Client: The target is the Bacteroidota UPF0102 protein C8P68_101154: MPAHIELGKRGEQLARTHLEATGYEILDQNWTHAKAEIDIIAYKNGVIIFIEVKSRSYNYFGEPEDFVDRRKQRLLARAADEYIYLMNHQGEVRFDIVSVLFASDDSHKLKHIEDAFWPQPE

The starting design is a 94-residue minibinder: MTAEEVKKEIDELIERLENRLEEVKDDPNKKEVREDVKIAIEILKFMRGRITEEILEGIIEEIFQTLYVLLGDEGFSNYDEFNRHYFGKLYRRR

Modelled complex:
Amino acid sequence: MPAHIELGKRGEQLARTHLEATGYEILDQNWTHAKAEIDIIAYKNGVIIFIEVKSRSYNYFGEPEDFVDRRKQRLLARAADEYIYLMNHQGEVRFDIVSVLFASDDSHKLKHIEDAFWPQPE
Amino acid sequence: MTAEEVKKEIDELIERLENRLEEVKDDPNKKEVREDVKIAIEILKFMRGRITEEILEGIIEEIFQTLYVLLGDEGFSNYDEFNRHYFGKLYRRR
């Protein structure tokens, strides 16, 4: 069973639940453009928020490839720009992380890190 | 910072967390804190073992985010305050 795929799905559901409970409107999930996928796109107080969901467990913290992804960052920046254009959005945007850490008993901790990063186009 | 300099900073952080674990080892009201600090130490050791110059920036960011999930409830208002407290010169506001 591909545990990392199930962890990612669980993390995204927990992130969506958190965002809805804290006043965000969900605009899209798993939105794809030019090989980039934005996990969650939300809206609050005139701001479009692009959200990356990071899921880890106490027994598995990811692979080295997951720690550095400059190509993905460039594709993410382009995807976000396209979304802003398609929505004709004139306001601010923000890039957040929702970090989820699963314990061995399937309990979890979650933190929403606002304004966590700005994807570099280069 | 070089990978070796980052490893030294991580080693110093691990030592501080081990000292904190010792300070609270007998406090019955700190059981969850002890467990979270133990996990943070294990995560730091795991990340330290994977540091290379190629993935240095990504691994540092992963450390910041993961420790915040574990320890961020301990009297910090936000991510920036937490990271300045624990990481100092490793952490630069973007």

Where do they meet?

Consultant: Binder helices 2 and 3 cover the target's Y58, F61, P64 and F67. Helix 3 also lies against target strands bearing S99, L101, I113 and the positively charged K54, R56, K109 and K111. All structures and binding effects here are computed, not measured. Each trial edits the best design so far.

Client: Suppose someone swaps in Y68D, D73K and R93Y. Is that an upgrade for binding?

Consultant: No, a large predicted downgrade. Binder Y68 rests on target K111 and I113, while D73 and R93 form salt bridges with target K111 and D115. The variant has no reliable pose. Losing both charge pairs and a packing ring may explain that.

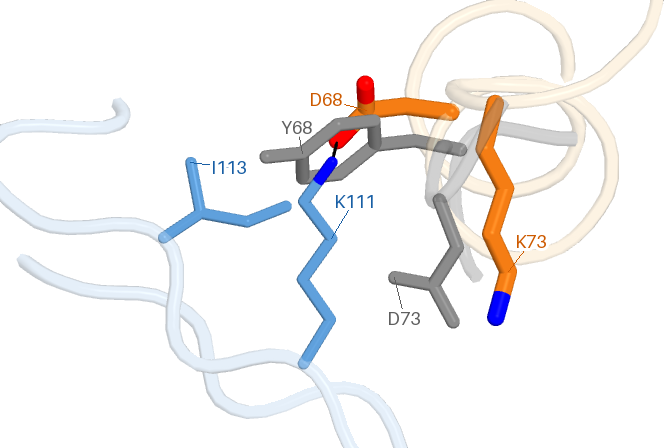
Y68D and D73K near target K111 and I113, with old side chains gray, new ones orange and target residues blue. Each close-up shows one of several predicted models, with close polar atoms joined by dashes; the discussion ignores those that don't recur across predictions.

Client: Do Y68Q and Y79I undermine what the design already does well?

Consultant: Yes, predicted binding falls sharply. Both tyrosines touch target I113, and without them the binder cannot be placed with confidence. That patch may prefer broad rings.

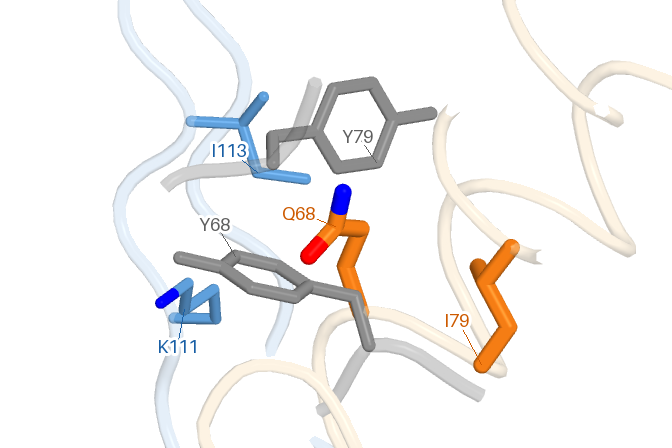
Y68Q and Y79I beside target K111 and I113.

Client: With I43W, L70Y and Y79V, does it hold on as well as before?

Consultant: No, it is expected to hold on far less well. Binder I43 meets target F61, L70 meets target Y58, L101 and K109, and Y79 meets target I113. No dependable pose emerges, so crowding by the two new rings is only a guess.

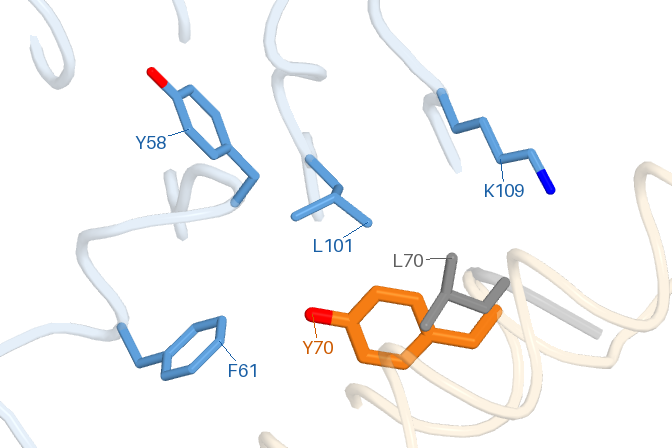
L70Y among target Y58, F61, L101 and K109.

Client: Tell me whether V69I and Y79F affect binding.

Consultant: They seem to: predicted binding weakens. Binder I69 keeps valine's contacts with target S99, L101, K109 and K111 and adds V100. Binder F79 still touches target I113, but binder Q65 no longer does. Extra bulk may nudge helix 3, or the missing hydroxyl may matter.

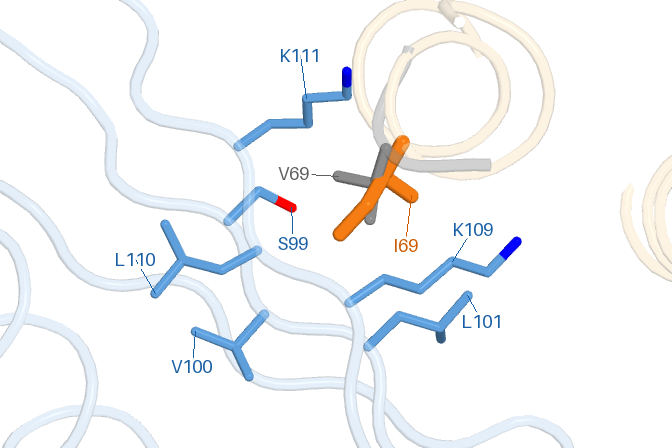
V69I against target S99, V100, L101, K109 and K111.

Client: Is the effect of D36V and V69D on affinity positive, negative or null?

Consultant: Strongly negative in the predictions, with no trustworthy pose. Binder D36 gives up its salt bridge to target K109, and replacing V69 probably puts a charge where it must shed water at high cost.

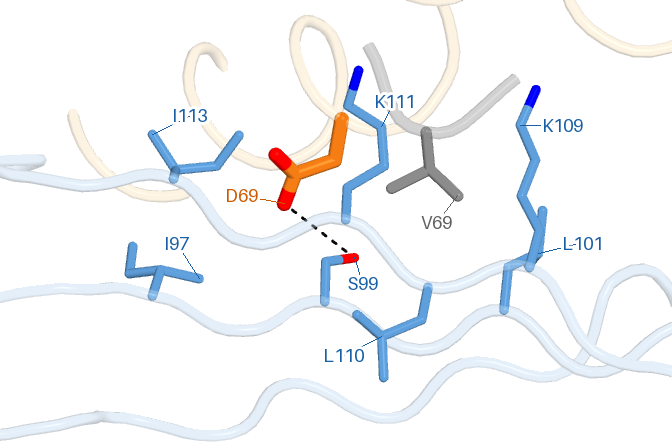
V69D facing target S99, L101, K109 and K111.

Client: A basic question: what do I43T, E62R and Q65F do to affinity?

Consultant: They greatly reduce computed affinity, leaving the pose uncertain. Binder E62 pairs with target K54 and R56, Q65 hydrogen-bonds to that lysine, and I43 touches target F61. Arginine may repel the positive pair, while phenylalanine cannot supply the hydrogen bond.

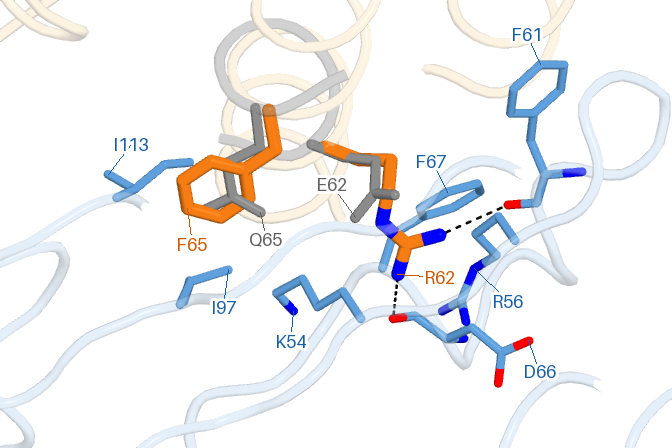
E62R and Q65F near target K54, R56, F67 and I113.

Client: Would swapping in D36E and I43F be an upgrade?

Consultant: Yes, a predicted upgrade, and both edits carry forward. Binder E36 keeps the bridge to target K109, and F43 meets target F61, plausibly a better match of ring against ring. Binder E35 and I39 gain contacts with target Y58 and F61, respectively. Target K109 loses its bridge to binder E32 but gains a hydrogen bond to the backbone of binder L70. Neither edit can take sole credit.

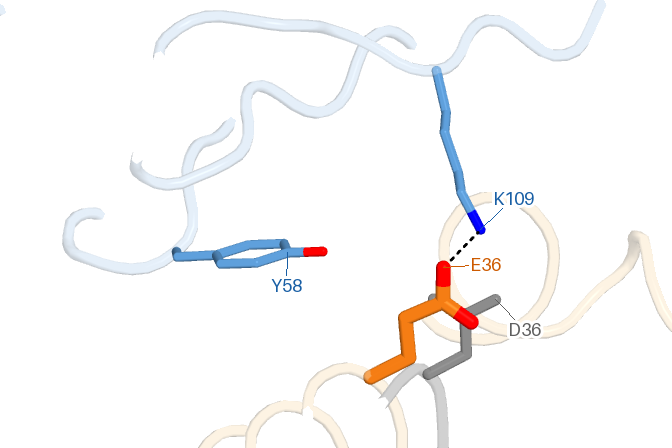
D36E beside target Y58 and K109.

Client: Do E62K and Y68W undermine the best design so far?

Consultant: Yes, severely, according to the predictions, and no clear pose remains. Lysine reverses the charge facing target K54 and R56, and tryptophan may not fit tyrosine's place on target K111 and I113.

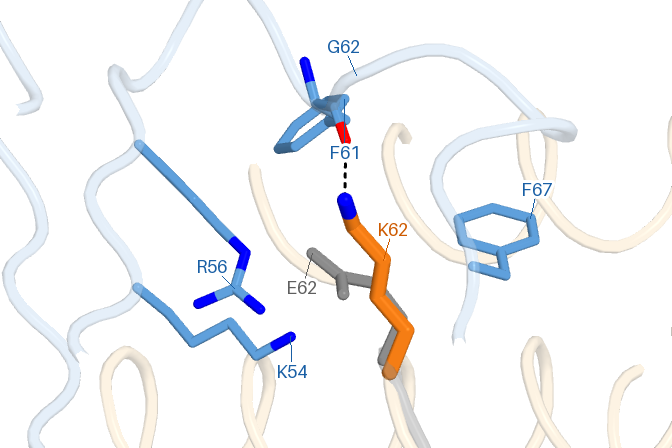
E62K near target K54, R56 and F67.

Client: Does the I59V, E62R variant still hold on as well?

Consultant: No, its modelled grip is weaker. Binder V59 still touches target F67. So does R62, which also hydrogen-bonds to the backbone of target F61, but two salt bridges give way to a like charge beside target R56. Repulsion is a likely contributor. The recently gained contacts of binder E35 and I39 also disappear.

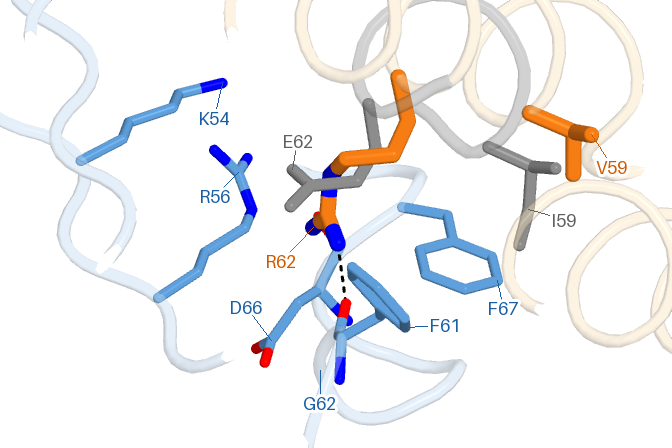
E62R and I59V near target K54, R56, F61 and F67.

Client: Tell me whether F46D, Y68T and L70N affect binding.

Consultant: Apparently so: predicted binding weakens greatly, with no credible pose. The old side chains cover target F61, I113, Y58 and L101, and small polar replacements probably suit those greasy surfaces poorly.

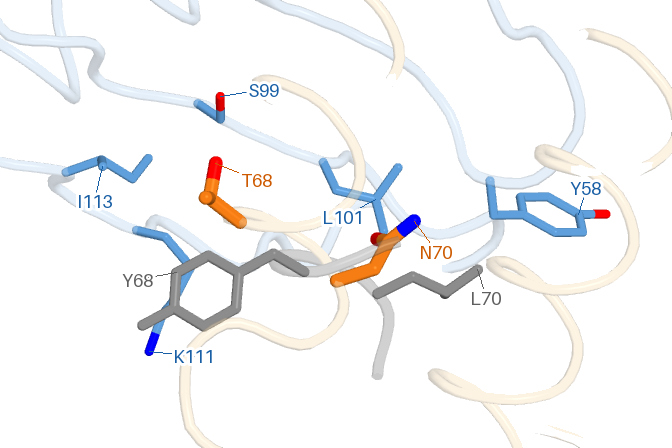
L70N and Y68T by target Y58, L101, K111 and I113.

Client: Is the effect of M47N and E62M positive, negative or null?

Consultant: Positive for predicted affinity, so both stay. Binder N47 loses methionine's contact with target F67, while M62 trades glutamate's salt bridges for packing against target E63, P64 and F67. Binder E57, I59 and E61 gain contacts nearby, though E35, F46 and Q65 each lose one. Position 62 evidently need not be acidic, perhaps because nonpolar packing compensates.

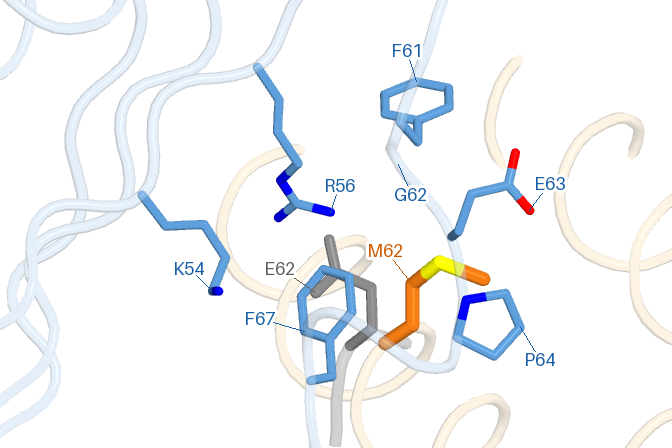
E62M among target K54, R56, E63, P64 and F67.

Client: What do V69Y and R93E do to affinity?

Consultant: They cut expected affinity steeply, and the pose is unresolved. Tyrosine may be too large for valine's seat by target S99 and L101. Binder R93, which now leans on target W118, also has its charge reversed.

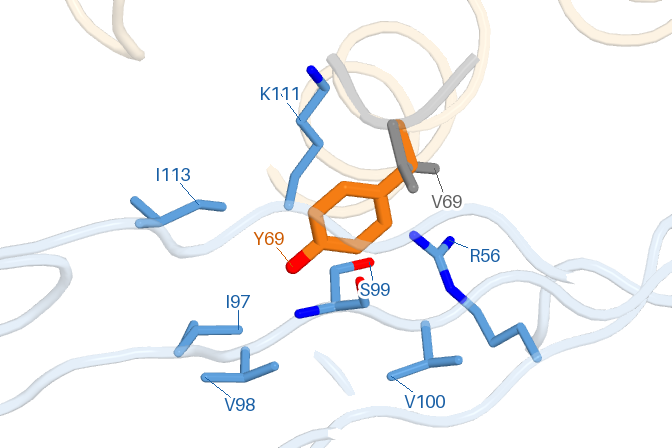
V69Y, laid onto the earlier design's pose, near target I97, S99, K111 and I113.

Client: Suppose E32A, E57K and Y68I go in. An upgrade?

Consultant: No, a large computed downgrade, without a convincing pose. Binder E32 only grazes target K109, so likelier causes are breaking binder E57's salt bridge to target R70 and taking the ring off target K111 and I113.

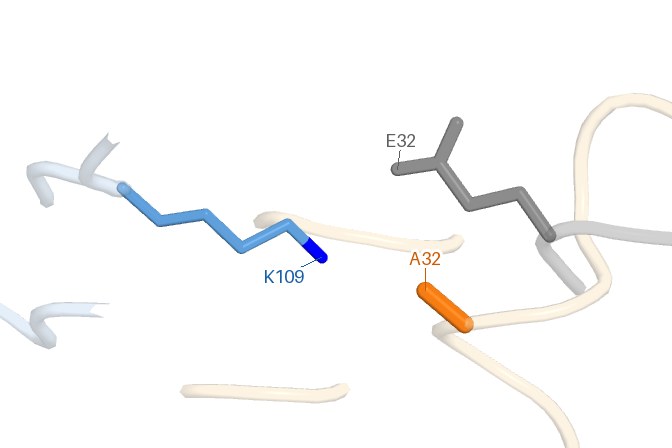
E32A, laid onto the earlier design's pose, with target K109.

Client: Do I39A, A40M and I60A undermine the best design so far?

Consultant: No, they are predicted to build on it, and all three are kept. Binder A39 touches target N59 and F61 where isoleucine touched Y58 and F61, and binder M40 newly reaches that F61. Position 60 has no lasting contact either way. The pose shifts: binder E36 switches its bridge from target K109 to R56, and binder E32 and E36 meet target Y58, while binder E57 and I59 each lose a contact. A smaller residue 39 may let helix 2 settle differently against the loop.

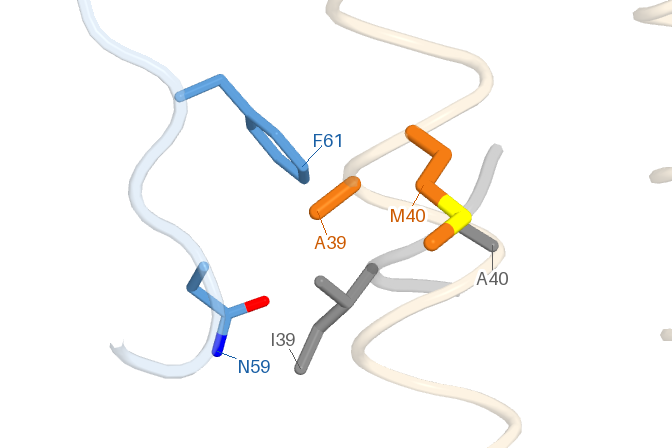
I39A and A40M by target N59 and F61, with the old binder laid onto the new pose.

Client: With I55K and Q65E, does it still hold on as well?

Consultant: No, far less well in the predictions, and its placement is unclear. Binder I55 nestles against target P64, E65 and V68, and Q65 now touches target I97. Both edits put charge against largely nonpolar surface, which is probably costly.

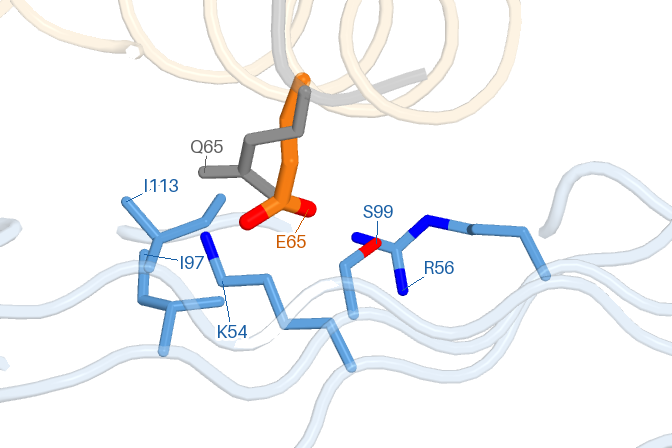
Q65E near target K54, R56, I97 and I113.

Client: Tell me whether N47Y, E54V and V69D affect binding.

Consultant: They seem to: modelled binding is much weaker, with no reliable pose. Binder N47 now touches target P64, and E54 hydrogen-bonds to the backbone of target R70. V69D again accompanies a large loss, which suggests a buried charge, but it is not isolated.

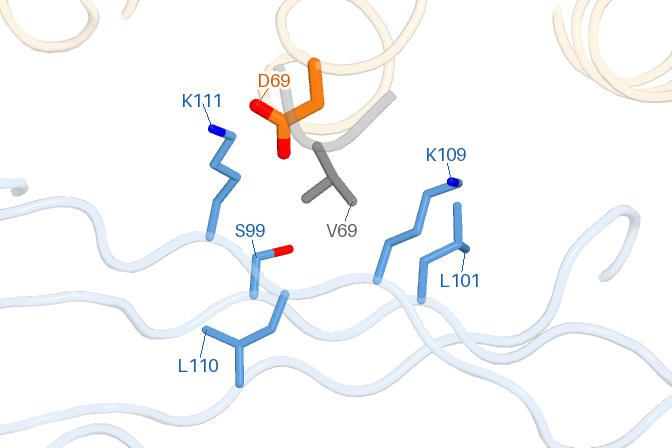
V69D, laid onto the earlier design's pose, by target S99, L101, K109 and K111.

Client: Are F43I and K89E positive, negative or null for affinity?

Consultant: Strongly negative, as computed, and the pose is in doubt. Binder F43 now spans target F61, P64 and F67, whereas binder K89 has no regular partner. Losing the ring is the likelier cause, although the charge reversal could contribute.

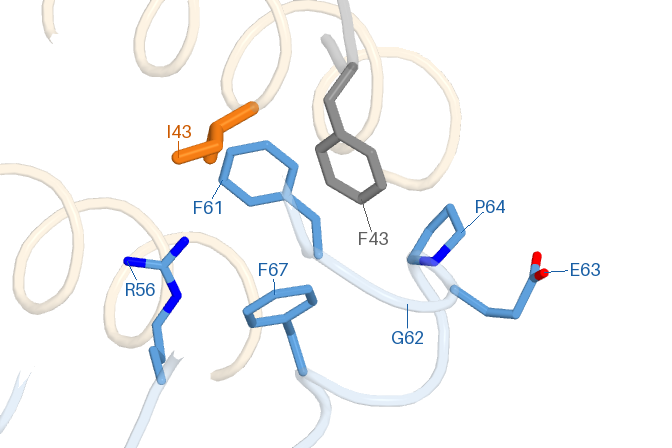
F43I, laid onto the earlier design's pose, among target F61, P64 and F67.

Client: And what do A39N and L70F do to affinity?

Consultant: They reduce predicted affinity greatly. Binder A39 sits against target N59 and F61, and L70 against target Y58, L101 and K109. Both replacements are larger and may crowd, but there is no firm pose to confirm it.

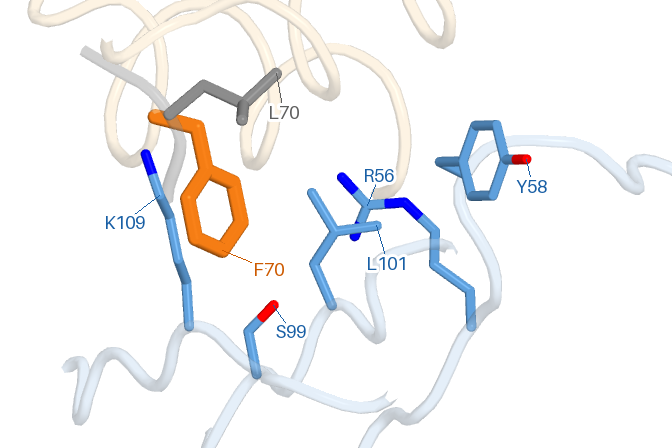
L70F among target Y58, L101 and K109.

Client: Suppose someone restores two original residues with A39I and N47M. Is that an upgrade?

Consultant: No, a large predicted downgrade. Binder M47 touches target P64 as asparagine does, while I39 regains target Y58. The pose shifts, binder E32 and E36 leave that tyrosine, and E36 returns from target R56 to K109. New contacts from binder I59 and T66 apparently do not compensate. This suggests that a small residue 39 supports the favored pose.

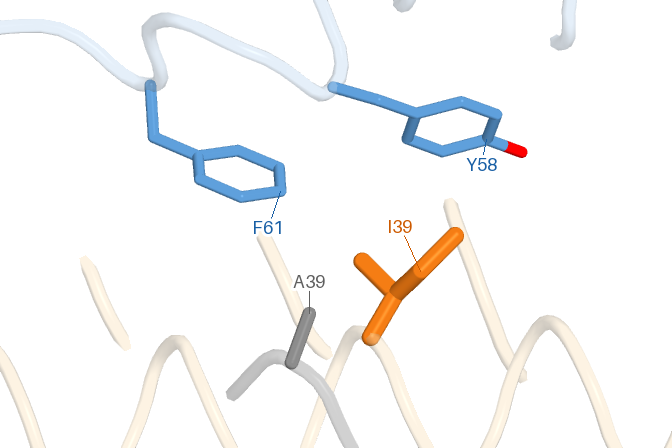
A39I by target Y58 and F61, with the old binder laid onto the new pose.

Client: Which design is best overall?

Consultant: The one carrying D36E, I39A, A40M, I43F, M47N, I60A and E62M. It has a confidently modelled interface and is predicted to bind far better than the start: MTAEEVKKEIDELIERLENRLEEVKDDPNKKEVREEVKAMIEFLKFNRGRITEEILEGIAEMIFQTLYVLLGDEGFSNYDEFNRHYFGKLYRRR

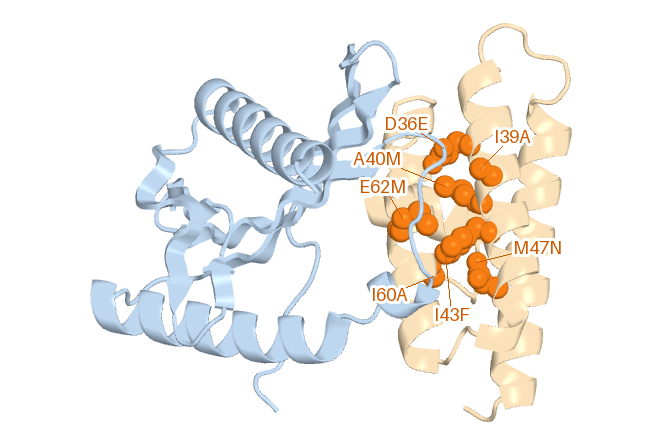
The whole final complex, target pale blue and binder pale orange, with side chains that differ from the start as orange spheres.

Client: What does this target want from a binder?

Consultant: Around target F61, P64 and F67, the predictions favor nonpolar cover from binder M40, F43, I55, I59 and M62, with a small residue at 39. Along the target strands, they favor binder valine at 69, leucine at 70 and tyrosines at 68 and 79. Salt bridges frame this packing: binder E36 with target R56, binder R50 with target E63 and E65, binder D73 with target K111, and binder R94 with target D115.

They disfavor positive charge at binder position 62, charge at 55, 65 or 69, extra bulk at 39, 69 or 70, and replacing F43 or Y68. Every trial combines edits, so each of these single-position preferences remains an inference.